# Mutational analysis of a minibinder against a bacterial PIN domain-containing protein

The target was a bacterial PIN domain-containing protein.

Target sequence: MGEKTKVVIDTNVIVSAFGWGGKPADVIRLITSGKILNFTSSEMFTELKKVVGYPRLAFSETSQAEIMEIIFNASSIVDIHESVNIIDDDAEDNKILECAISAGAEFVISGDKHLLTLKSFEGIKIVTPEDFIETWSLKK

Starting binder sequence: SRRAFIEAFLRMPDGDLDSDRALMIELVRRALRSGLDEQILRFLFGYFRDRGQLERFESKLERVIRERQ

Backbone model:
């Protein structure tokens, strides 16, 4: 059993990391370097496909494939066994919580106000990329 | 690298049943070419379960494995 921190990151954190960098990119670097363990699901990865293809984001086909490959290689797919319906207006946020429960994640990393308003869910802490990086730095 | 699988998945239309069936076969064949990559298989099981097609996926996977023997 690993002792590394288990996380789930939302799709918009991934997009922010590859689109403009900042603290979201710092989170991605922790994931790709193996310092923290990221988990995803087939539903979340399929959502990532849709979002990286949005015309307004202007990712080239090559960049879309690169983003998807990086996340696929750096994450573990979990099997979802429970339904969660806490956030009525955002089925994608409920999918994030389902994944986090199934993975036994310690953190959900998101900028979404609906998730952040919960502060925690079943022992899982819900934090921004900025707060996660600050917490990570203090532990080191 | 898992890149060829990712590129096939990216090209996949949201779609009709005939497109899904052809894509299912192609995704299964790519998974086998990667040496039965556990992560690709875990993704595909979840993907087709979510669409109510897990039995069809399992049947096609079995057939493709048999063809390689």

All structures and binding effects described here were predicted by computation, and none was measured.

## 1. Q39->S + G46->D

In binder helix 3, Q39 hydrogen-bonded to the backbone of target F72, S75 and I77, while G46 only grazed target S42. The variant was predicted to bind far less tightly than the starting design and was discarded. It could not be placed reliably on the target. Serine was probably too short to reach the same backbone groups, although a new charge beside target S42 may also have contributed.

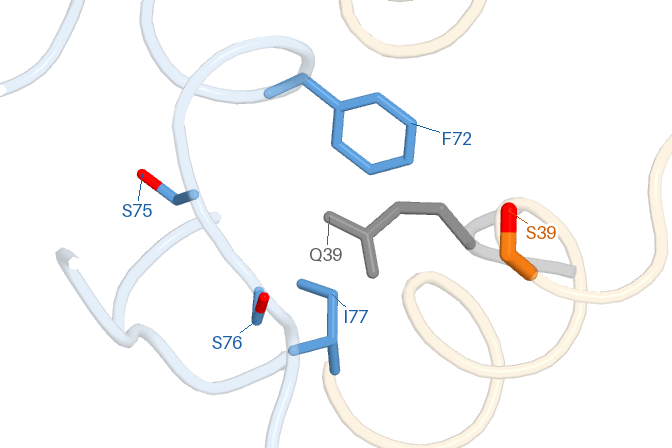
Q39->S laid onto the earlier pose near target F72, S75, S76 and I77, with the old side chain gray, the new one orange and target residues blue. Dashes in these pictures mark polar contacts in a single prediction; only those that persist from model to model count as bonds in the text.

## 2. R2->A + R49->K

Binder R2, in helix 1, lay against target F72 and hydrogen-bonded to N73; binder R49, in helix 3, formed a salt bridge with target D79. Binding was expected to hold, and the starting design was retained. A2 still touched target F72, whereas K49 merely brushed target I80, and binder F43 lost contact with F72. The original hydrogen bond and salt bridge thus appeared dispensable.

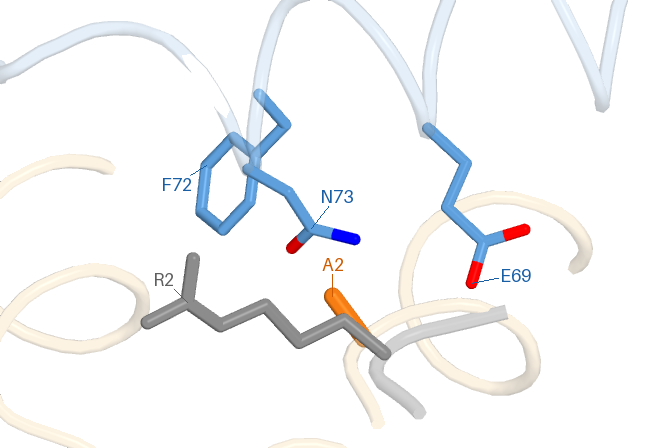
R2->A beside target E69, F72 and N73.

## 3. E38->P + D50->R

In binder helix 3, E38 had no persistent target contact, and D50 rested against the like-charged target E43. The pair was judged likely neutral for binding and was not adopted. R50 stayed against E43 and formed a salt bridge with target E98, but binder R42 lost its hydrogen bond to the target I77 backbone. These changes may have offset each other.

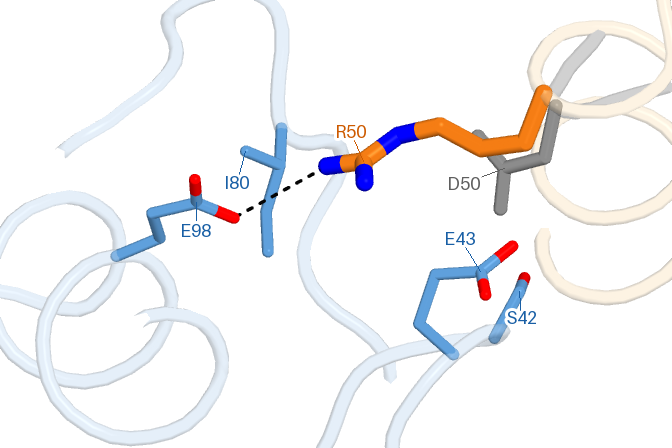
D50->R near target S42, E43, I80 and E98.

## 4. R2->F + Y47->L

Binder R2 contacted target F72 and N73, and Y47, in helix 3, lightly touched target S42 and T46. The computed verdict was strong destabilization of binding, so the starting design stood. F2 lay across target E69, F72 and N73 without the hydrogen bond, and L47 remained peripheral. Binder F43 gained contact with target I77, but binder F9 lost its backbone hydrogen bond to target K49. The new ring may have shifted helix 1, though the loss of tyrosine could also have been responsible.

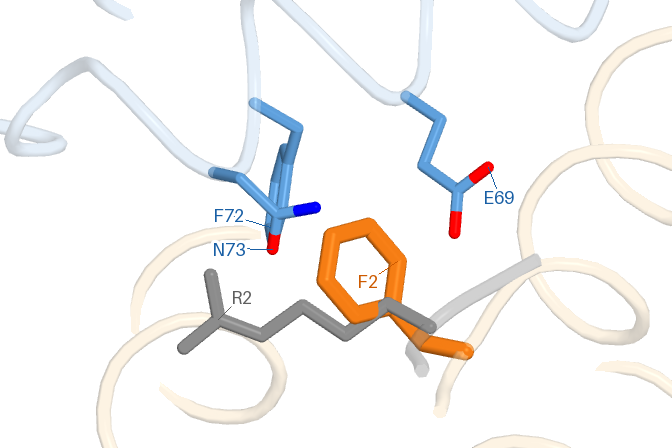
R2->F beside target E69, F72 and N73.

## 5. F9->L + F43->W

Binder F9, in helix 1, nestled against target F45, T46, K49 and M68; binder F43, in helix 3, met target S42, F45 and F72. This variant was predicted to bind much more weakly than the starting design and was dropped. No dependable binding geometry emerged. Both rings had shared target F45, so shrinking one and enlarging the other plausibly spoiled a close hydrophobic fit.

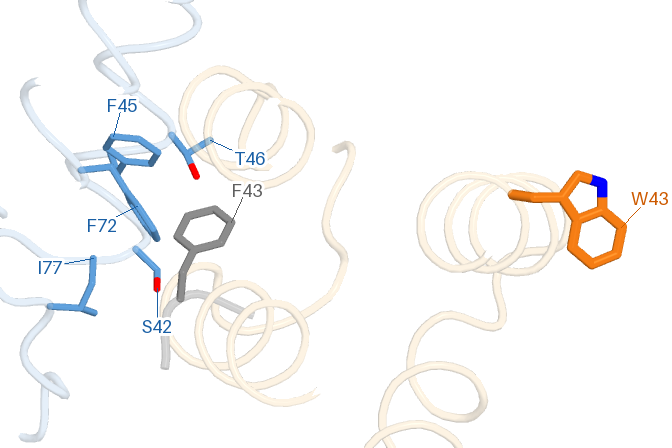
F43->W laid onto the earlier pose, with target S42, F45, T46, F72 and I77.

## 6. M12->V + P13->N + F45->K + K60->E

Binder loop residue M12 made a backbone hydrogen bond to target K49. Its neighbor P13, the binder's own F45 (helix 3) and K60 (helix 4) had no lasting target contacts. Binding was expected to rise, and the variant became the best design so far. V12 preserved the backbone bond, the other mutated sites stayed off the interface, and binder F43 gained contact with target I77. The benefit may have been indirect and could not be assigned to one mutation.

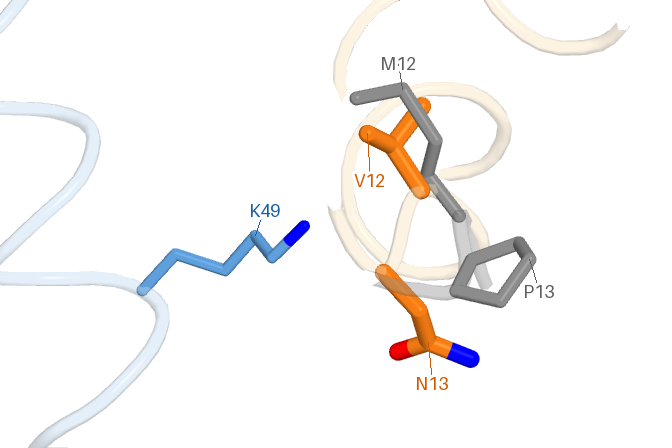
M12->V + P13->N near target K49.

## 7. F48->L + Q53->L

Neither binder F48 (helix 3) nor Q53 (helix 4) engaged the target. The pair was predicted to be detrimental to binding relative to the best design so far and was not kept. Neither leucine engaged it either. Binder D14 gained a salt bridge with target K49, and binder D50 replaced F43 as a hydrogen-bond partner of target S42, while binder F5 lost contact with target F72. Altered packing within the binder may have repositioned its helices.

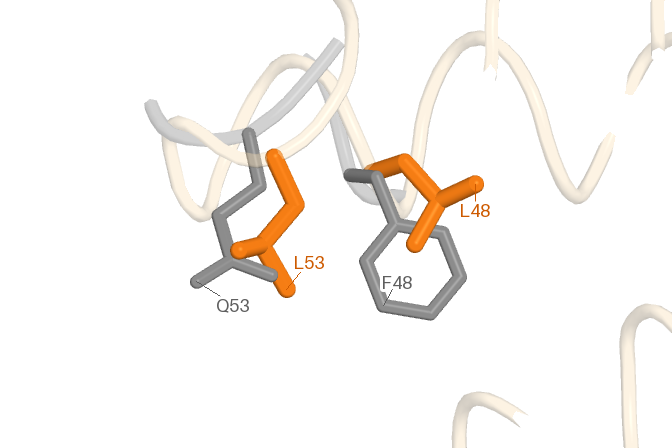
F48->L + Q53->L, with no target residue close enough to draw.

## 8. I6->F + E58->V

Binder I6, in helix 1, fitted among target F45, A65, M68, E69 and F72; E58, in binder helix 4, lay off the interface. The change was computed to be strongly destabilizing for binding and was rejected. F6 no longer touched target A65. Binder R3 and D14 gained contacts, but F5 parted from target F72, and F9 from target F45 and T46. The ring was probably too bulky for the site and displaced its neighbors.

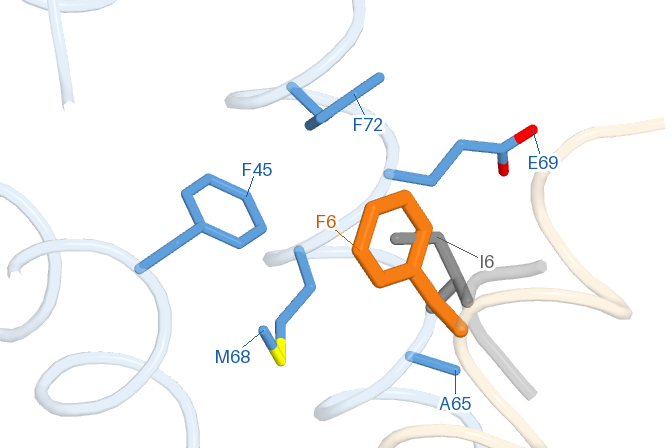
I6->F among target F45, A65, M68, E69 and F72.

## 9. R30->E + S34->A

R30 and S34, in binder helix 2, had no persistent target contact. The variant was predicted to bind more tightly than the best design so far and replaced it. Both sites remained outside the interface. Binder S1 and R3 gained hydrogen bonds to target E69, and binder D14 reached target T46, while R3 lost its packing against E69 and binder R49 its salt bridge with target D79. Alanine may have stabilized the helix, but the contacts gave no clear explanation.

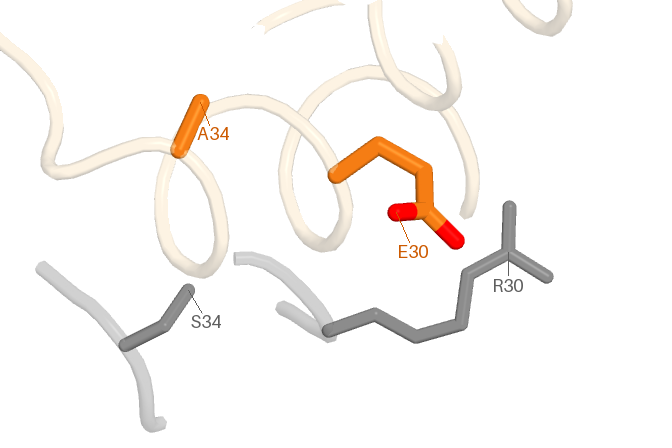
R30->E + S34->A, with the old binder laid onto the new pose and no target residue close enough to draw.

## 10. R2->N + F9->L + D14->L + Y47->K

Binder R2 contacted target F72 and N73, and F9 covered target F45, T46, K49 and M68. Binder loop residue D14 touched target T46 and paired with K49, while Y47 made a backbone hydrogen bond to target S42. Binding was expected to fall sharply, and the variant was discarded. Its placement on the target was uncertain. F9->L also occurred in variant 5, suggesting a need for the aromatic ring, although neither variant isolated it.

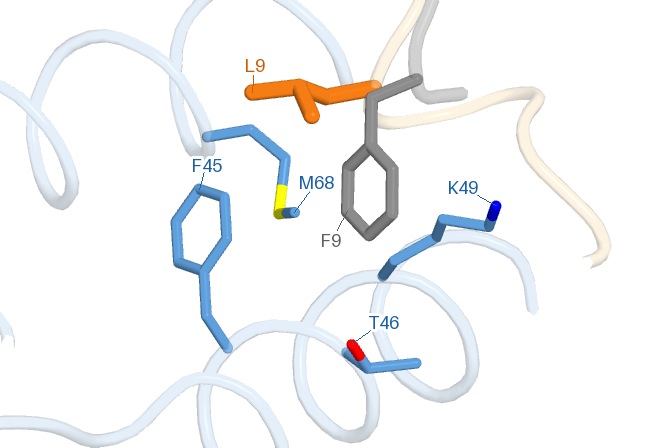
F9->L laid onto the earlier pose, with target F45, T46, K49 and M68.

## 11. S1->G + R2->K + F5->Y + L10->A

Binder S1 hydrogen-bonded to target E69. In helix 1, R2 and F5 leaned on target F72, and L10 on target K49 and A65. The combination was predicted to be highly detrimental to binding and was not adopted. The complex was too uncertain for new contacts to be assigned. A hydroxyl near target F72, or the loss of leucine's nonpolar bulk, could have loosened helix 1.

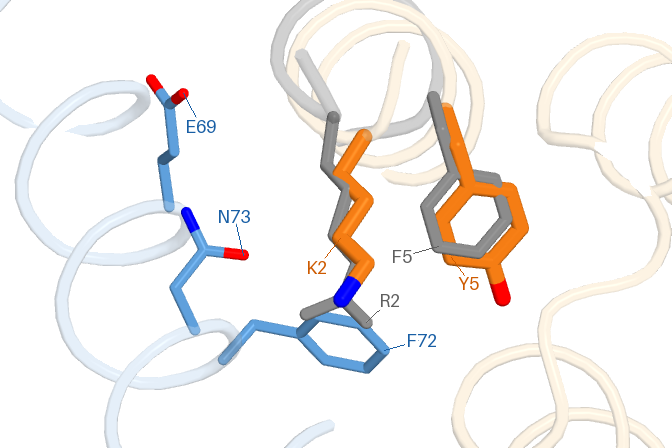
R2->K + F5->Y near target E69, F72 and N73.

## 12. L23->A + E58->V

Binder L23 (helix 2) and E58 (helix 4) made no lasting target contact. The computed verdict was stabilization of binding, and both mutations were carried forward. Neither new residue engaged the target. Binder D14 added packing against target K49, and binder S1 lost its hydrogen bond to target E69, small shifts that did not explain the gain. The presence of E58->V here pointed to I6->F as the likelier liability in variant 8.

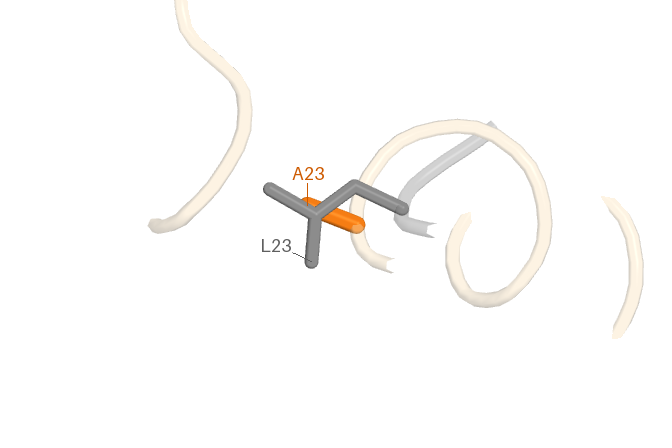
L23->A, with no target residue close enough to draw.

## 13. I6->L + Q39->I

Binder I6 sat among target F45, A65, M68, E69 and F72, and binder Q39 bonded to the backbone of target F72, S75 and I77. The variant was predicted to bind far less tightly than the best design so far and was dropped. L6 lost target A65 and M68, while I39 touched only F72. Binder L10 gained contacts, but R3 and F43 lost some. An isoleucine side chain cannot replace glutamine's hydrogen bonds, and leucine's different branching may have fitted position 6 poorly.

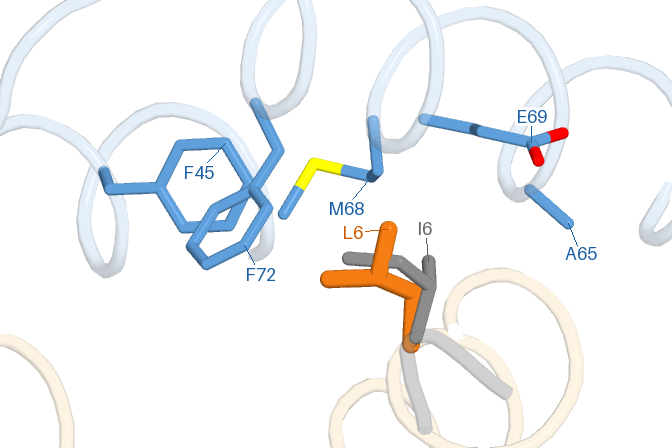
I6->L among target F45, A65, M68, E69 and F72.

## 14. G46->Q + D50->F

In binder helix 3, G46 grazed target S42 and D50 adjoined target E43. Binding was expected to hold, leaving the best design so far unchanged. Q46 hydrogen-bonded to target S42 and the V78 backbone, and F50 lay against target E43 and I80. Binder R51 paired with E43, while binder F43 lost its backbone bond to S42. The cost of stripping water from polar groups may have cancelled the added interactions.

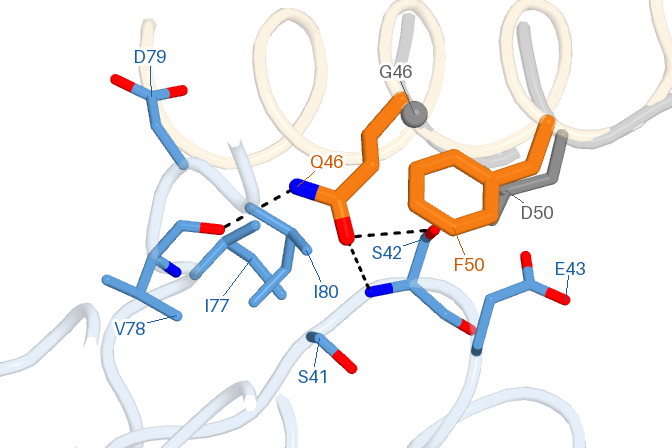
G46->Q + D50->F near target S42, E43, V78 and I80.

## 15. F5->Y + R49->Y

Binder F5 rested on target F72, and binder R49 only brushed target I80. The pair was predicted to be highly detrimental to binding and was rejected. No reliable bound arrangement was found. Variant 11 shared F5->Y and fared similarly, suggesting that a hydroxyl was poorly tolerated at this nonpolar contact, although a contribution from Y49 could not be excluded.

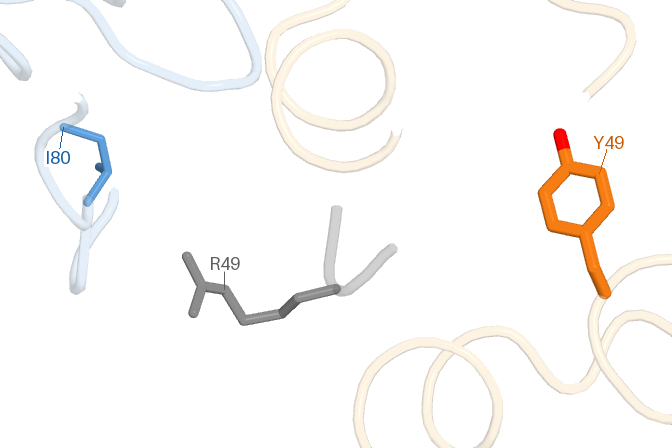
R49->Y laid onto the earlier pose near target I80.

## 16. R11->E + D50->R

Binder R11, in helix 1, lightly touched target K49, and binder D50 lay against target E43. The change was computed to be strongly destabilizing for binding and was not kept. R50 formed a salt bridge with E43, E11 had no persistent target contact, and binder D14 lost its packing against K49. Because D50->R was tolerated in variant 3, R11->E was the likelier cause, perhaps by repelling D14 and disturbing the loop.

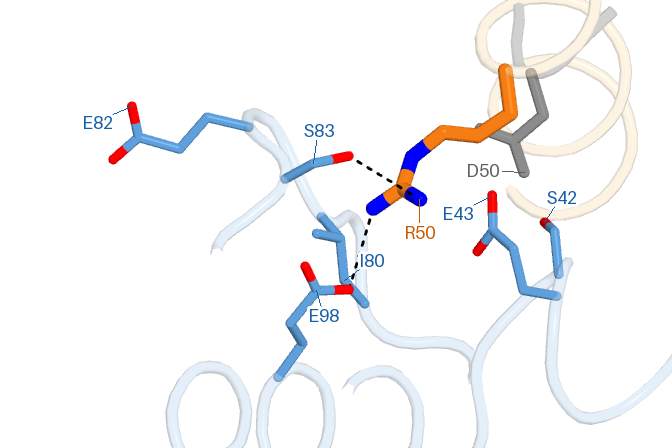
D50->R near target S42, E43, I80 and E98.

## Final design and target preferences

The best design overall was variant 12, which carried M12->V + P13->N + L23->A + R30->E + S34->A + F45->K + E58->V + K60->E. It was predicted to bind far better than the starting design, with a confidently modelled interface.

Final binder sequence: SRRAFIEAFLRVNDGDLDSDRAAMIELVREALRAGLDEQILRFLKGYFRDRGQLERFVSELERVIRERQ

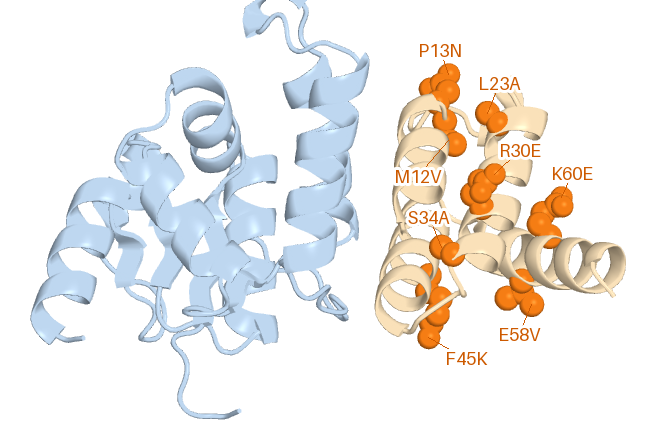
The final complex, with the target pale blue, the binder pale orange and side chains that differ from the start as orange spheres.

The predictions favored a closely fitted hydrophobic face over target F45, A65, M68 and F72. The binder supplied it through phenylalanines at 5, 9 and 43, isoleucines at 6 and 40, and leucine at 10. Polar contacts bordered this face: binder Q39 and R42 bonded to the target backbone, R3 paired with target E69, and D14 and the backbone at positions 9 and 12 held target K49. Binder positions 2, 46, 49 and 50 accepted some substitutions, but extra salt bridges or hydrogen bonds there brought no predicted net gain.

All predicted gains came from mutating side chains outside the interface, although not every such change helped. Because mutations were always combined, individual preferences remained inferences. Within that limit, the predictions favored keeping binder Q39 and the hydrophobic face intact, and avoiding a hydroxyl at 5, a larger or differently branched residue at 6, resized side chains at 9 and 43, and a negative charge at 11.